# Mutating a nanobody against a GIY-YIG nuclease family protein

The target is a GIY-YIG nuclease family protein from Hyphomicrobiales.

Target sequence: MFLDHDQFKPAAEMRLGRDKSSIRVTVTDPKVCELCEAVYVWITADGKPVRIGTCGASAGKRLLSYPGYINRSLAGHGGATPKWEALKWLGLLTAHGMLTAVVHQPEPALTAAGLIRPCLDIERRLIRQHRPLLNRSRQ

Starting nanobody, numbered sequentially: QVQLQESGGGLVQPGGSLRLSCAASGDVSSIAIMGWYRQSPGKQRELVATIFSNGLTDHVYSVKGRFTISRENAKNAWYLQMNSLKPEDTGVYYCHALLMTLDESWGQGTQVTVSS

Folding the sequences together gives this model.
């Protein structure tokens, strides 16, 4: 059991595009995609974390941004997603068929700076615990 | 678990050819992605070519048209055909497998030296 599924809710799916050389993301739960200040995880069908991140204004906007970065890199253009990472996304989808994005919005905690949702601390902890393939900075 | 063993490296003159082999043993059916990487002296390991489980391939720009990754299913073997070799292709070449479990496996590396 990799994640506490009581805390993480499905929001979207990633699949191959029709040409099998690109990526698409579709929303499966619009209400979860509306969450702000949340932690998201791309998982395999058996729940294994592949990528962990955070969103600010909208989980859906962050999750739906993935095809743009990945497909730009697959097409040979530069950007934030290196080619070796884009190829790993494509290869995992080719082999697994799909990945699911699950989202957790933490409760605010009172701090000296006021009420803060500790998304970055949760993200950092989960990355250290799970060491997801696509959070590693090396090829 | 999957174990990978490279072979076929060596010394070759510029313009020459080499064929690298990667033999896989263990749970070979769990391999999702195979790749060849290389590490030149003083540089970081870099991707060279990738083959996916559906047979699609991709090659990095610097080797496109000169190198070809391929698979021989009957032998559980992967190859990197390297043609028109240049001195800048010199380095240690590693085969790499990404498994369905998201675990990775690396071979020991094989030296390729392109020198007159």
């Amino acid at each position: 059991m990799f994640l506490d599924h009581d805390q993480f809710k499905p929001a979207a799916e990633m699949r191959l595009g029709r040409d099998k050389s690109s990526i698409r993301v579709t929303v499966t739960d619009p209400k979860v995609c509306e969450l702000c200040e949340a932690v998201y995880v791309w998982i395999t069908a058996d729940g294994k974390p592949v990528r962990i991140g955070t969103c600010g204004a909208s989980a859906g906007k962050r999750l739906l941004s993935y095809p743009g970065y990945i497909n730009r890199s697959l097409a040979g253009h530069g950007g934030a997603t290196p080619k070796w990472e884009a190829l790993k996304w494509l290869g995992l989808l080719t082999a697994h068929g799909m990945l699911t994005a699950v989202v957790h919005q933490p409760e605010p905690a009172l701090t000296a700076a006021g009420l803060i949702r500790p998304c970055l601390d949760i993200e950092r902890r989960l990355i250290r615990q799970h060491r997801p393939l696509l959070n590693r900075s090396r090829q | 678990q999957v174990q990978l063993q490279e072979s076929g490296g060596g010394l070759v003159q510029p313009g020459g050819s080499l064929r690298l082999s990667c033999a896989a043993s263990g749970d070979v059916s769990s391999i999702a992605i195979m790749g060849w990487y290389r590490q030149s002296p003083g540089k970081q390991r870099e991707l060279v070519a990738t083959i996916f489980s559906n047979g699609l391939t991709d090659h990095v720009y610097s080797v496109k048209g000169r190198f070809t990754i391929s698979r021989e299913n009957a032998k559980n073997a992967w190859y990197l055909q390297m043609n028109s070799l240049k001195p800048e292709d010199t380095g240690v070449y590693y085969c790499h497998a990404l498994l369905m479990t998201l675990d990775e496996s690396w071979g020991q590396g094989t030296q390729v030296t392109v020198s007159s």

All structures and effects on binding described here are computed, not measured.

## 1. T101->N/L102->R

In the nanobody's CDR3, T101 makes a backbone hydrogen bond to target K48, while L102 rests against target K48, V50 and L92. The double mutant is predicted to be severely damaging and yields no reliable binding pose. Arginine may suit this largely nonpolar patch poorly, but the two mutations cannot be judged separately.

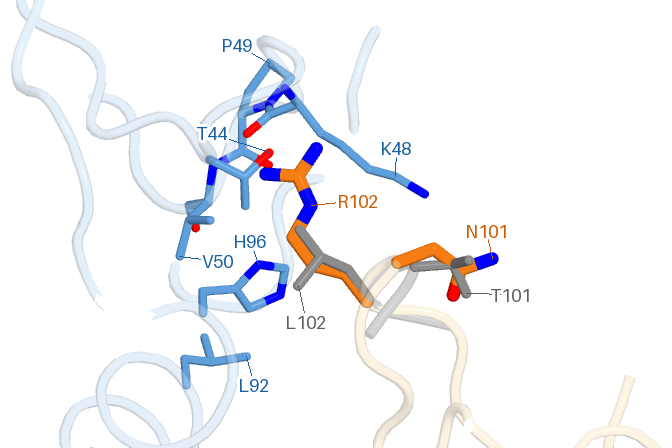
T101->N/L102->R laid onto the earlier pose near target K48, V50 and L92, with old side chains gray, new ones orange and target residues blue. These views use one predicted model apiece and draw its polar contacts as dashes; a bond that most other predictions lack is treated as absent in the text.

## 2. L102->F

Here only L102 changes, placing an aromatic ring where leucine meets target K48, V50 and L92. Computed binding goes down, and the modelled pose is uncertain. Phenylalanine is also hydrophobic, so its size or flat shape may be the difficulty.

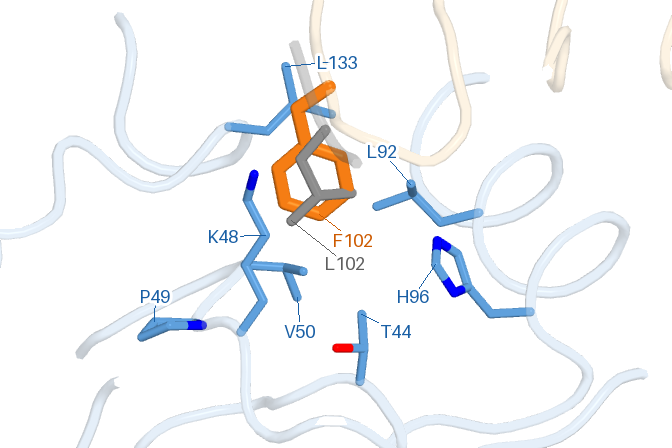
L102->F beside target K48, V50 and L92.

## 3. M34->I/D103->E

Neither M34 in CDR1 nor D103 in CDR3 keeps a stable contact with the target. Changing both is expected to enhance affinity, and this mutant becomes the best design so far. The new residues also lack lasting contacts, but nanobody L98 now reaches target K88. The effect may be indirect, and neither mutation can be credited alone.

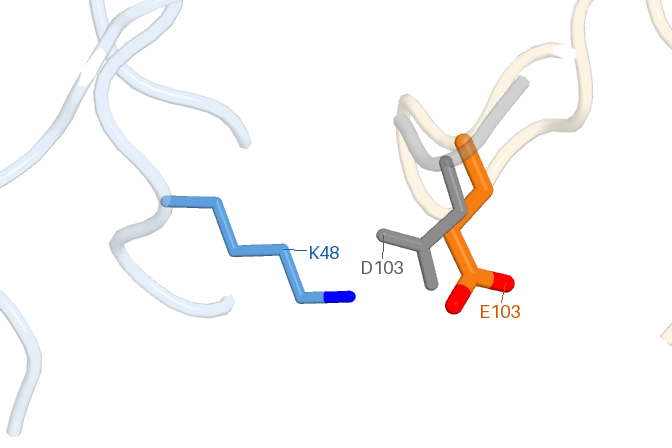
D103->E with target K48.

## 4. L102->A

In the best design so far, L102 lies against target T44, K48, V50 and L92. Trimming it to alanine is computed to be highly unfavorable. No dependable pose emerges, probably because a methyl group cannot span the surface that leucine covers.

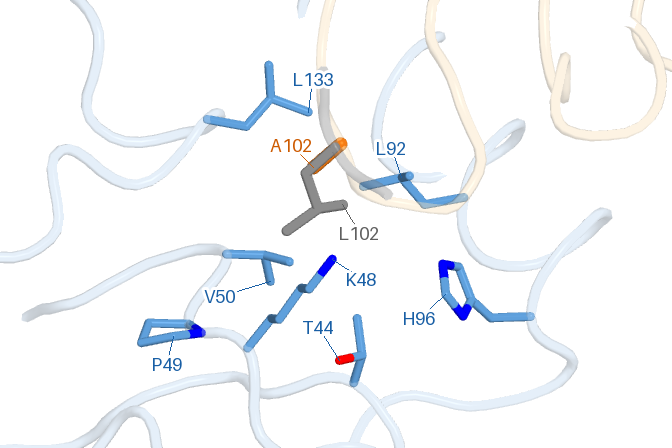
L102->A laid onto the earlier pose, near target T44, K48, V50 and L92.

## 5. L102->I

Isoleucine matches the size of L102 but branches closer to the backbone, presenting a different shape to target T44, K48, V50 and L92. The mutation is expected to reduce affinity. I102 keeps K48 and V50 and gains target L133, but gives up T44 and L92. Nanobody I33 and L98 also lose target K88, and nanobody M100 stops packing against target H96, suggesting that the altered branching unsettles the wider interface.

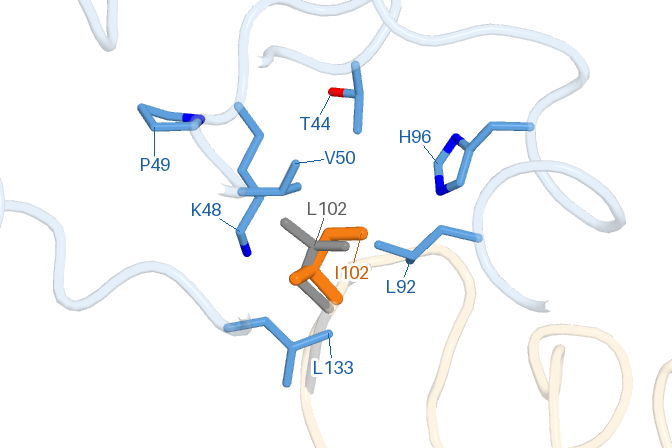
L102->I among target K48, V50, L92 and L133.

## 6. L98->V

CDR3 residue L98 sits against target K88, L92 and L133. With valine there, computed binding goes up, so the mutation is carried forward. V98 only grazes the same three residues. Lighter contact does not itself explain a gain, though a shorter side chain might relieve crowding.

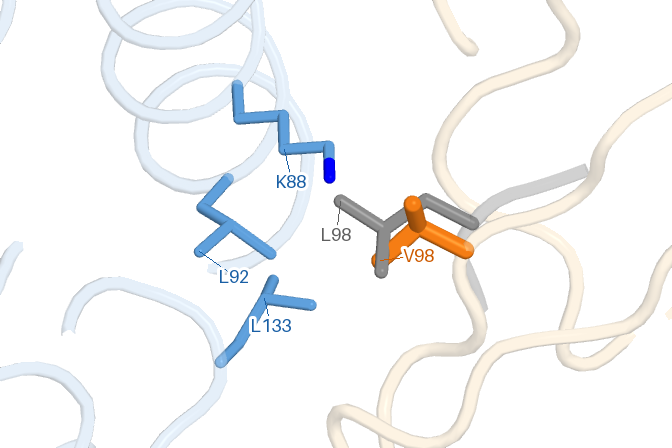
L98->V facing target K88, L92 and L133.

## 7. N54->Y

N54, a small polar residue in CDR2, touches target T94. Tyrosine in its place is predicted to be very damaging. The complex cannot be modelled with confidence, which leaves the cause open, although the ring may be too bulky here.

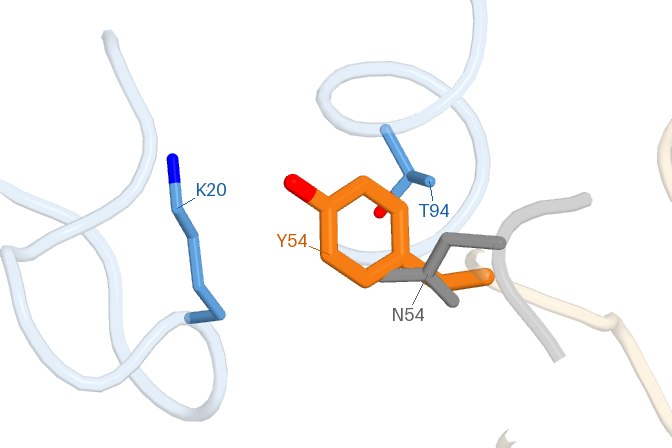
N54->Y near target K20 and T94.

## 8. M100->Y/E104->D

In CDR3, M100 lies against target A95 and H96 and hydrogen-bonds to H96 through the backbone. Nanobody E104 forms salt bridges with target K88 and R136 and touches L133. Computed binding goes down sharply for this pair, with no trustworthy pose. Aspartate may be too short for the salt bridges, or tyrosine too rigid to replace methionine.

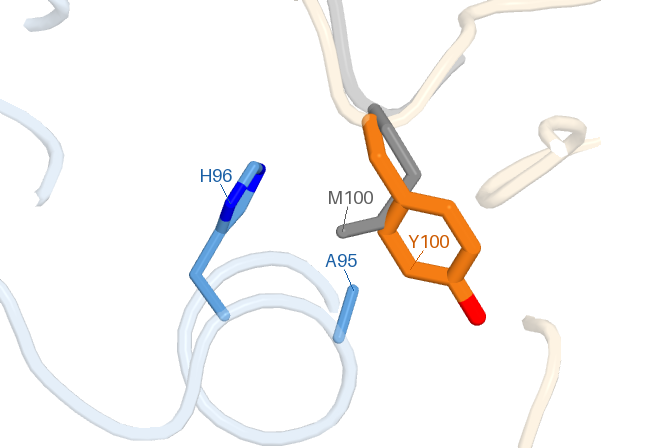
M100->Y beside target A95 and H96.

## 9. M100->A

This mutant removes most of the M100 side chain, which contacts target A95 and H96. It is expected to reduce affinity greatly, and its placement on the target is unresolved. Alanine can still make backbone hydrogen bonds, so the methionine side chain itself appears to matter.

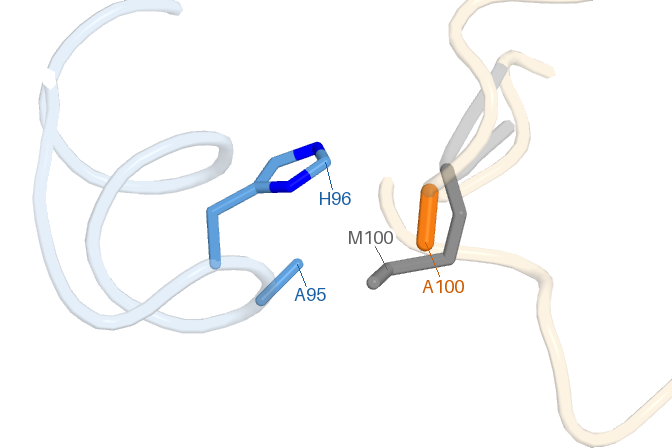
M100->A beside target A95 and H96.

## 10. I33->L

I33 in CDR1 leans on K88 and G91 in a target helix. Leucine here is predicted to be advantageous and joins the best design so far. L33 only brushes target L87, K88 and G91, but nanobody L47 gains contact with L87, and nanobody V98 settles against K88. Moving the branch point may let these neighbors fit the helix more closely.

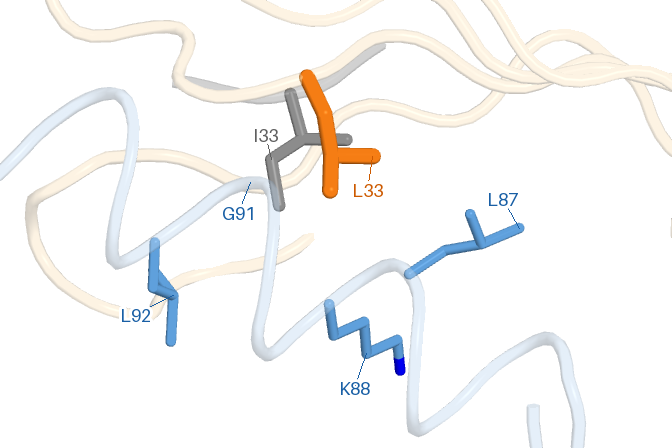
L33, from I33->L, facing target L87, K88 and G91.

## 11. L102->W

Nanobody L102 now contacts target K48, V50, L92 and L133. Substituting tryptophan is computed to be strongly unfavorable, and no convincing pose is found. As with phenylalanine, a broad ring probably fits the site poorly.

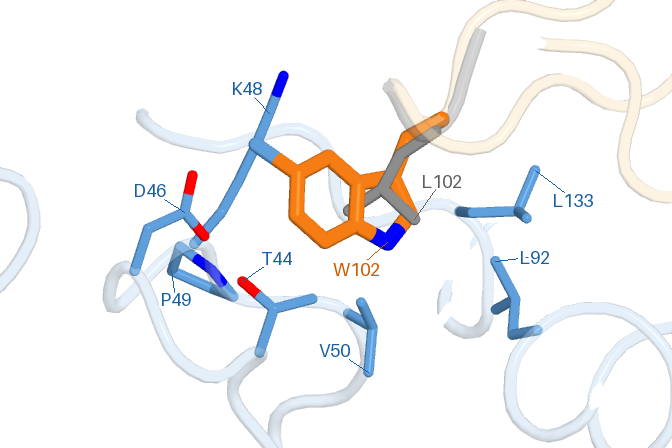
L102->W near target K48, V50, L92 and L133.

## 12. F52->W/D58->E

In CDR2, F52 covers target L87, L90 and G91, while D58 forms a salt bridge with target K83 and touches L87. Enlarging both is expected to reduce affinity substantially. The pose is unreliable. Each mutation preserves the general chemistry, so added size is a plausible cause, though either could be responsible.

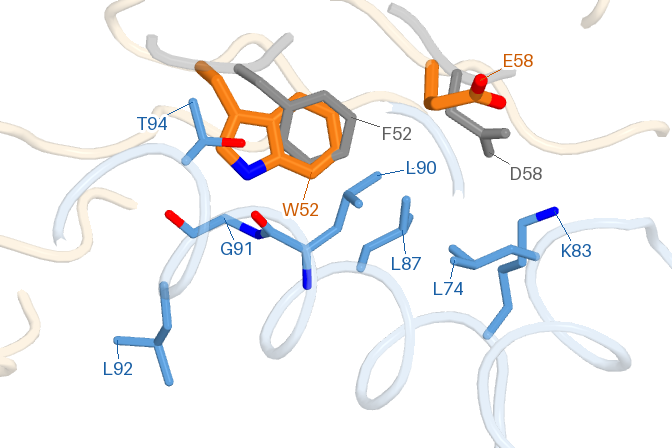
F52->W/D58->E with target K83, L87, L90 and G91.

## 13. L102->G

Glycine removes the side chain with which L102 meets target K48, V50, L92 and L133. Computed binding goes down steeply, without a well-defined pose. Lost packing is the likely reason, as with alanine, and a more flexible loop may add to the cost.

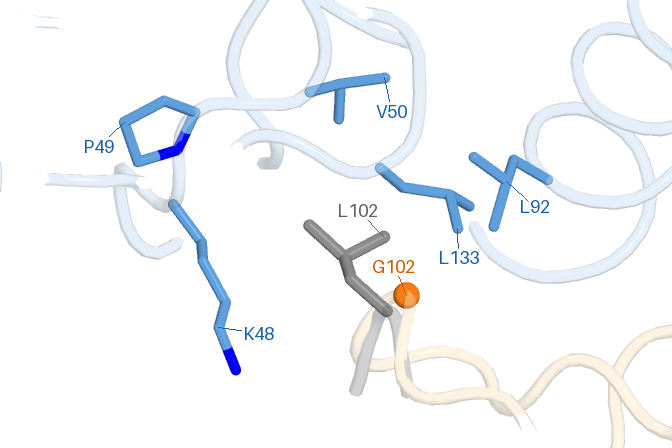
L102->G laid onto the earlier pose, near target K48, V50, L92 and L133.

## 14. S53->G

CDR2 residue S53 makes only glancing contact with target T94 and A95. The mutation to glycine is predicted to be highly damaging. G53 has no persistent target contact, but so small a loss hardly explains the result. Serine may help hold the loop's shape.

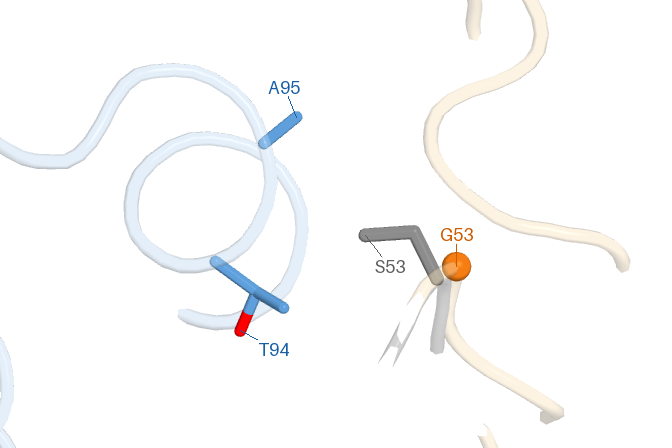
S53->G near target T94 and A95.

## 15. S53->R

The same serine, at the edge of target T94 and A95, becomes a long, positively charged arginine. This is computed to be unfavorable, though less so than glycine. R53 packs against A95, and nanobody L56 gains target S21. Added contacts do not ensure better predicted binding, and the result is again consistent with serine suiting the loop.

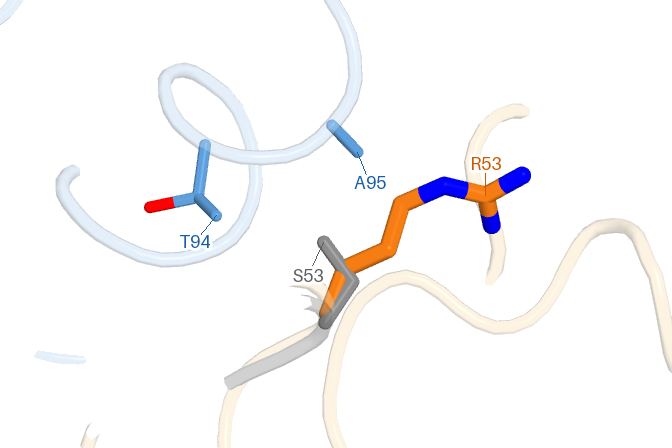
S53->R near target T94 and A95.

## 16. A32->E/M100->L

A32 in CDR1 skims target G91, L92 and A95, and nanobody M100 contacts target A95 and H96. Together the mutations are expected to reduce affinity markedly, and no credible pose results. Glutamate may bring charge too near a nonpolar surface, or leucine may lack methionine's reach and flexibility.

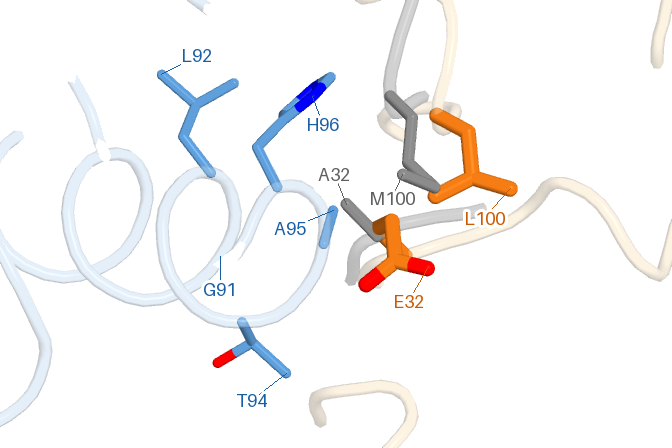
A32->E/M100->L with target G91, L92, A95 and H96.

## 17. N54->Y

Tyrosine again replaces N54, which touches target T94, this time in the design carrying L33. Computed binding goes down by a wide margin. Y54 keeps the T94 contact and nanobody R45 gains packing against target Q139, but nanobody L47 loses target L87 and nanobody L56 loses target K20. The larger ring may shift how the nanobody sits.

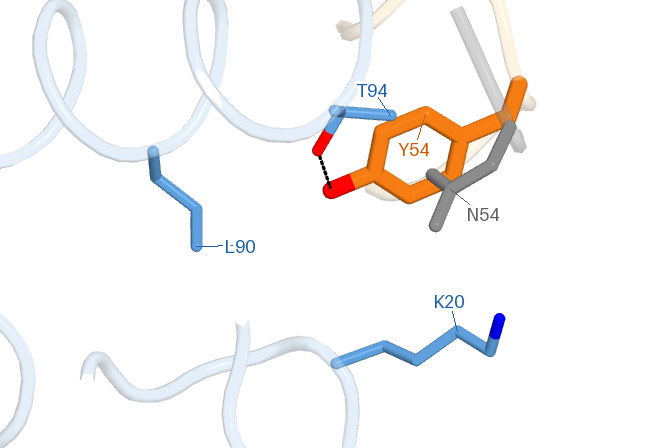
N54->Y near target K20, L90 and T94.

## What the predictions favor for this target

The best design overall is mutant 10, carrying I33->L/M34->I/L98->V/D103->E. It is expected to enhance affinity greatly over the starting nanobody, and its interface is modelled with confidence.

Final sequence: QVQLQESGGGLVQPGGSLRLSCAASGDVSSIALIGWYRQSPGKQRELVATIFSNGLTDHVYSVKGRFTISRENAKNAWYLQMNSLKPEDTGVYYCHAVLMTLEESWGQGTQVTVSS

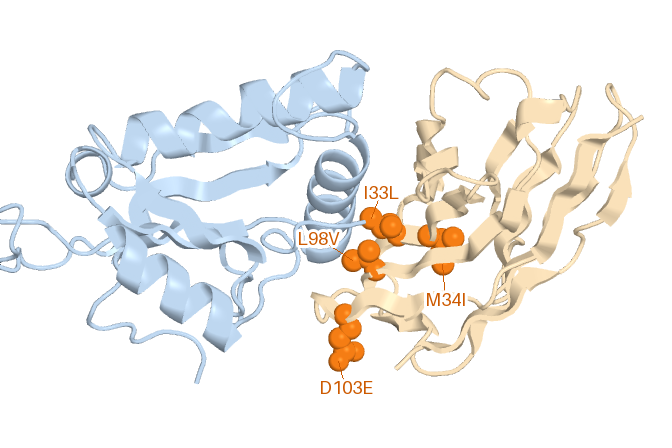
The final complex, with the target pale blue, the nanobody pale orange and the mutated side chains as orange spheres.

The predictions favor leucine at nanobody position 102, against target K48, V50, L92 and L133. Smaller, aromatic and differently branched replacements all fare worse. They also favor methionine at 100, against target A95 and H96, although only alanine is tested there alone. Backbone hydrogen bonds from nanobody M100 and T101 to target H96 and K48 support this loop.

Along the target helix, nanobody F52 supplies an aromatic face for L87, L90 and G91. Two acidic nanobody residues complement the target's positive charges, with D58 pairing with K83, and E104 with K88 and R136. These three positions change only in double mutants, so their exact size requirements remain uncertain. In the nanobody framework, L47 meets target K83 and L87, while Y37 and R45 meet Q139.

Near target T94, the models prefer the small polar nanobody residues S53 and N54, and disfavor glycine or arginine at 53 and tyrosine at 54. The predicted gains come from conservative mutations around the main contacts: leucine at 33, valine at 98, and isoleucine at 34 together with glutamate at 103.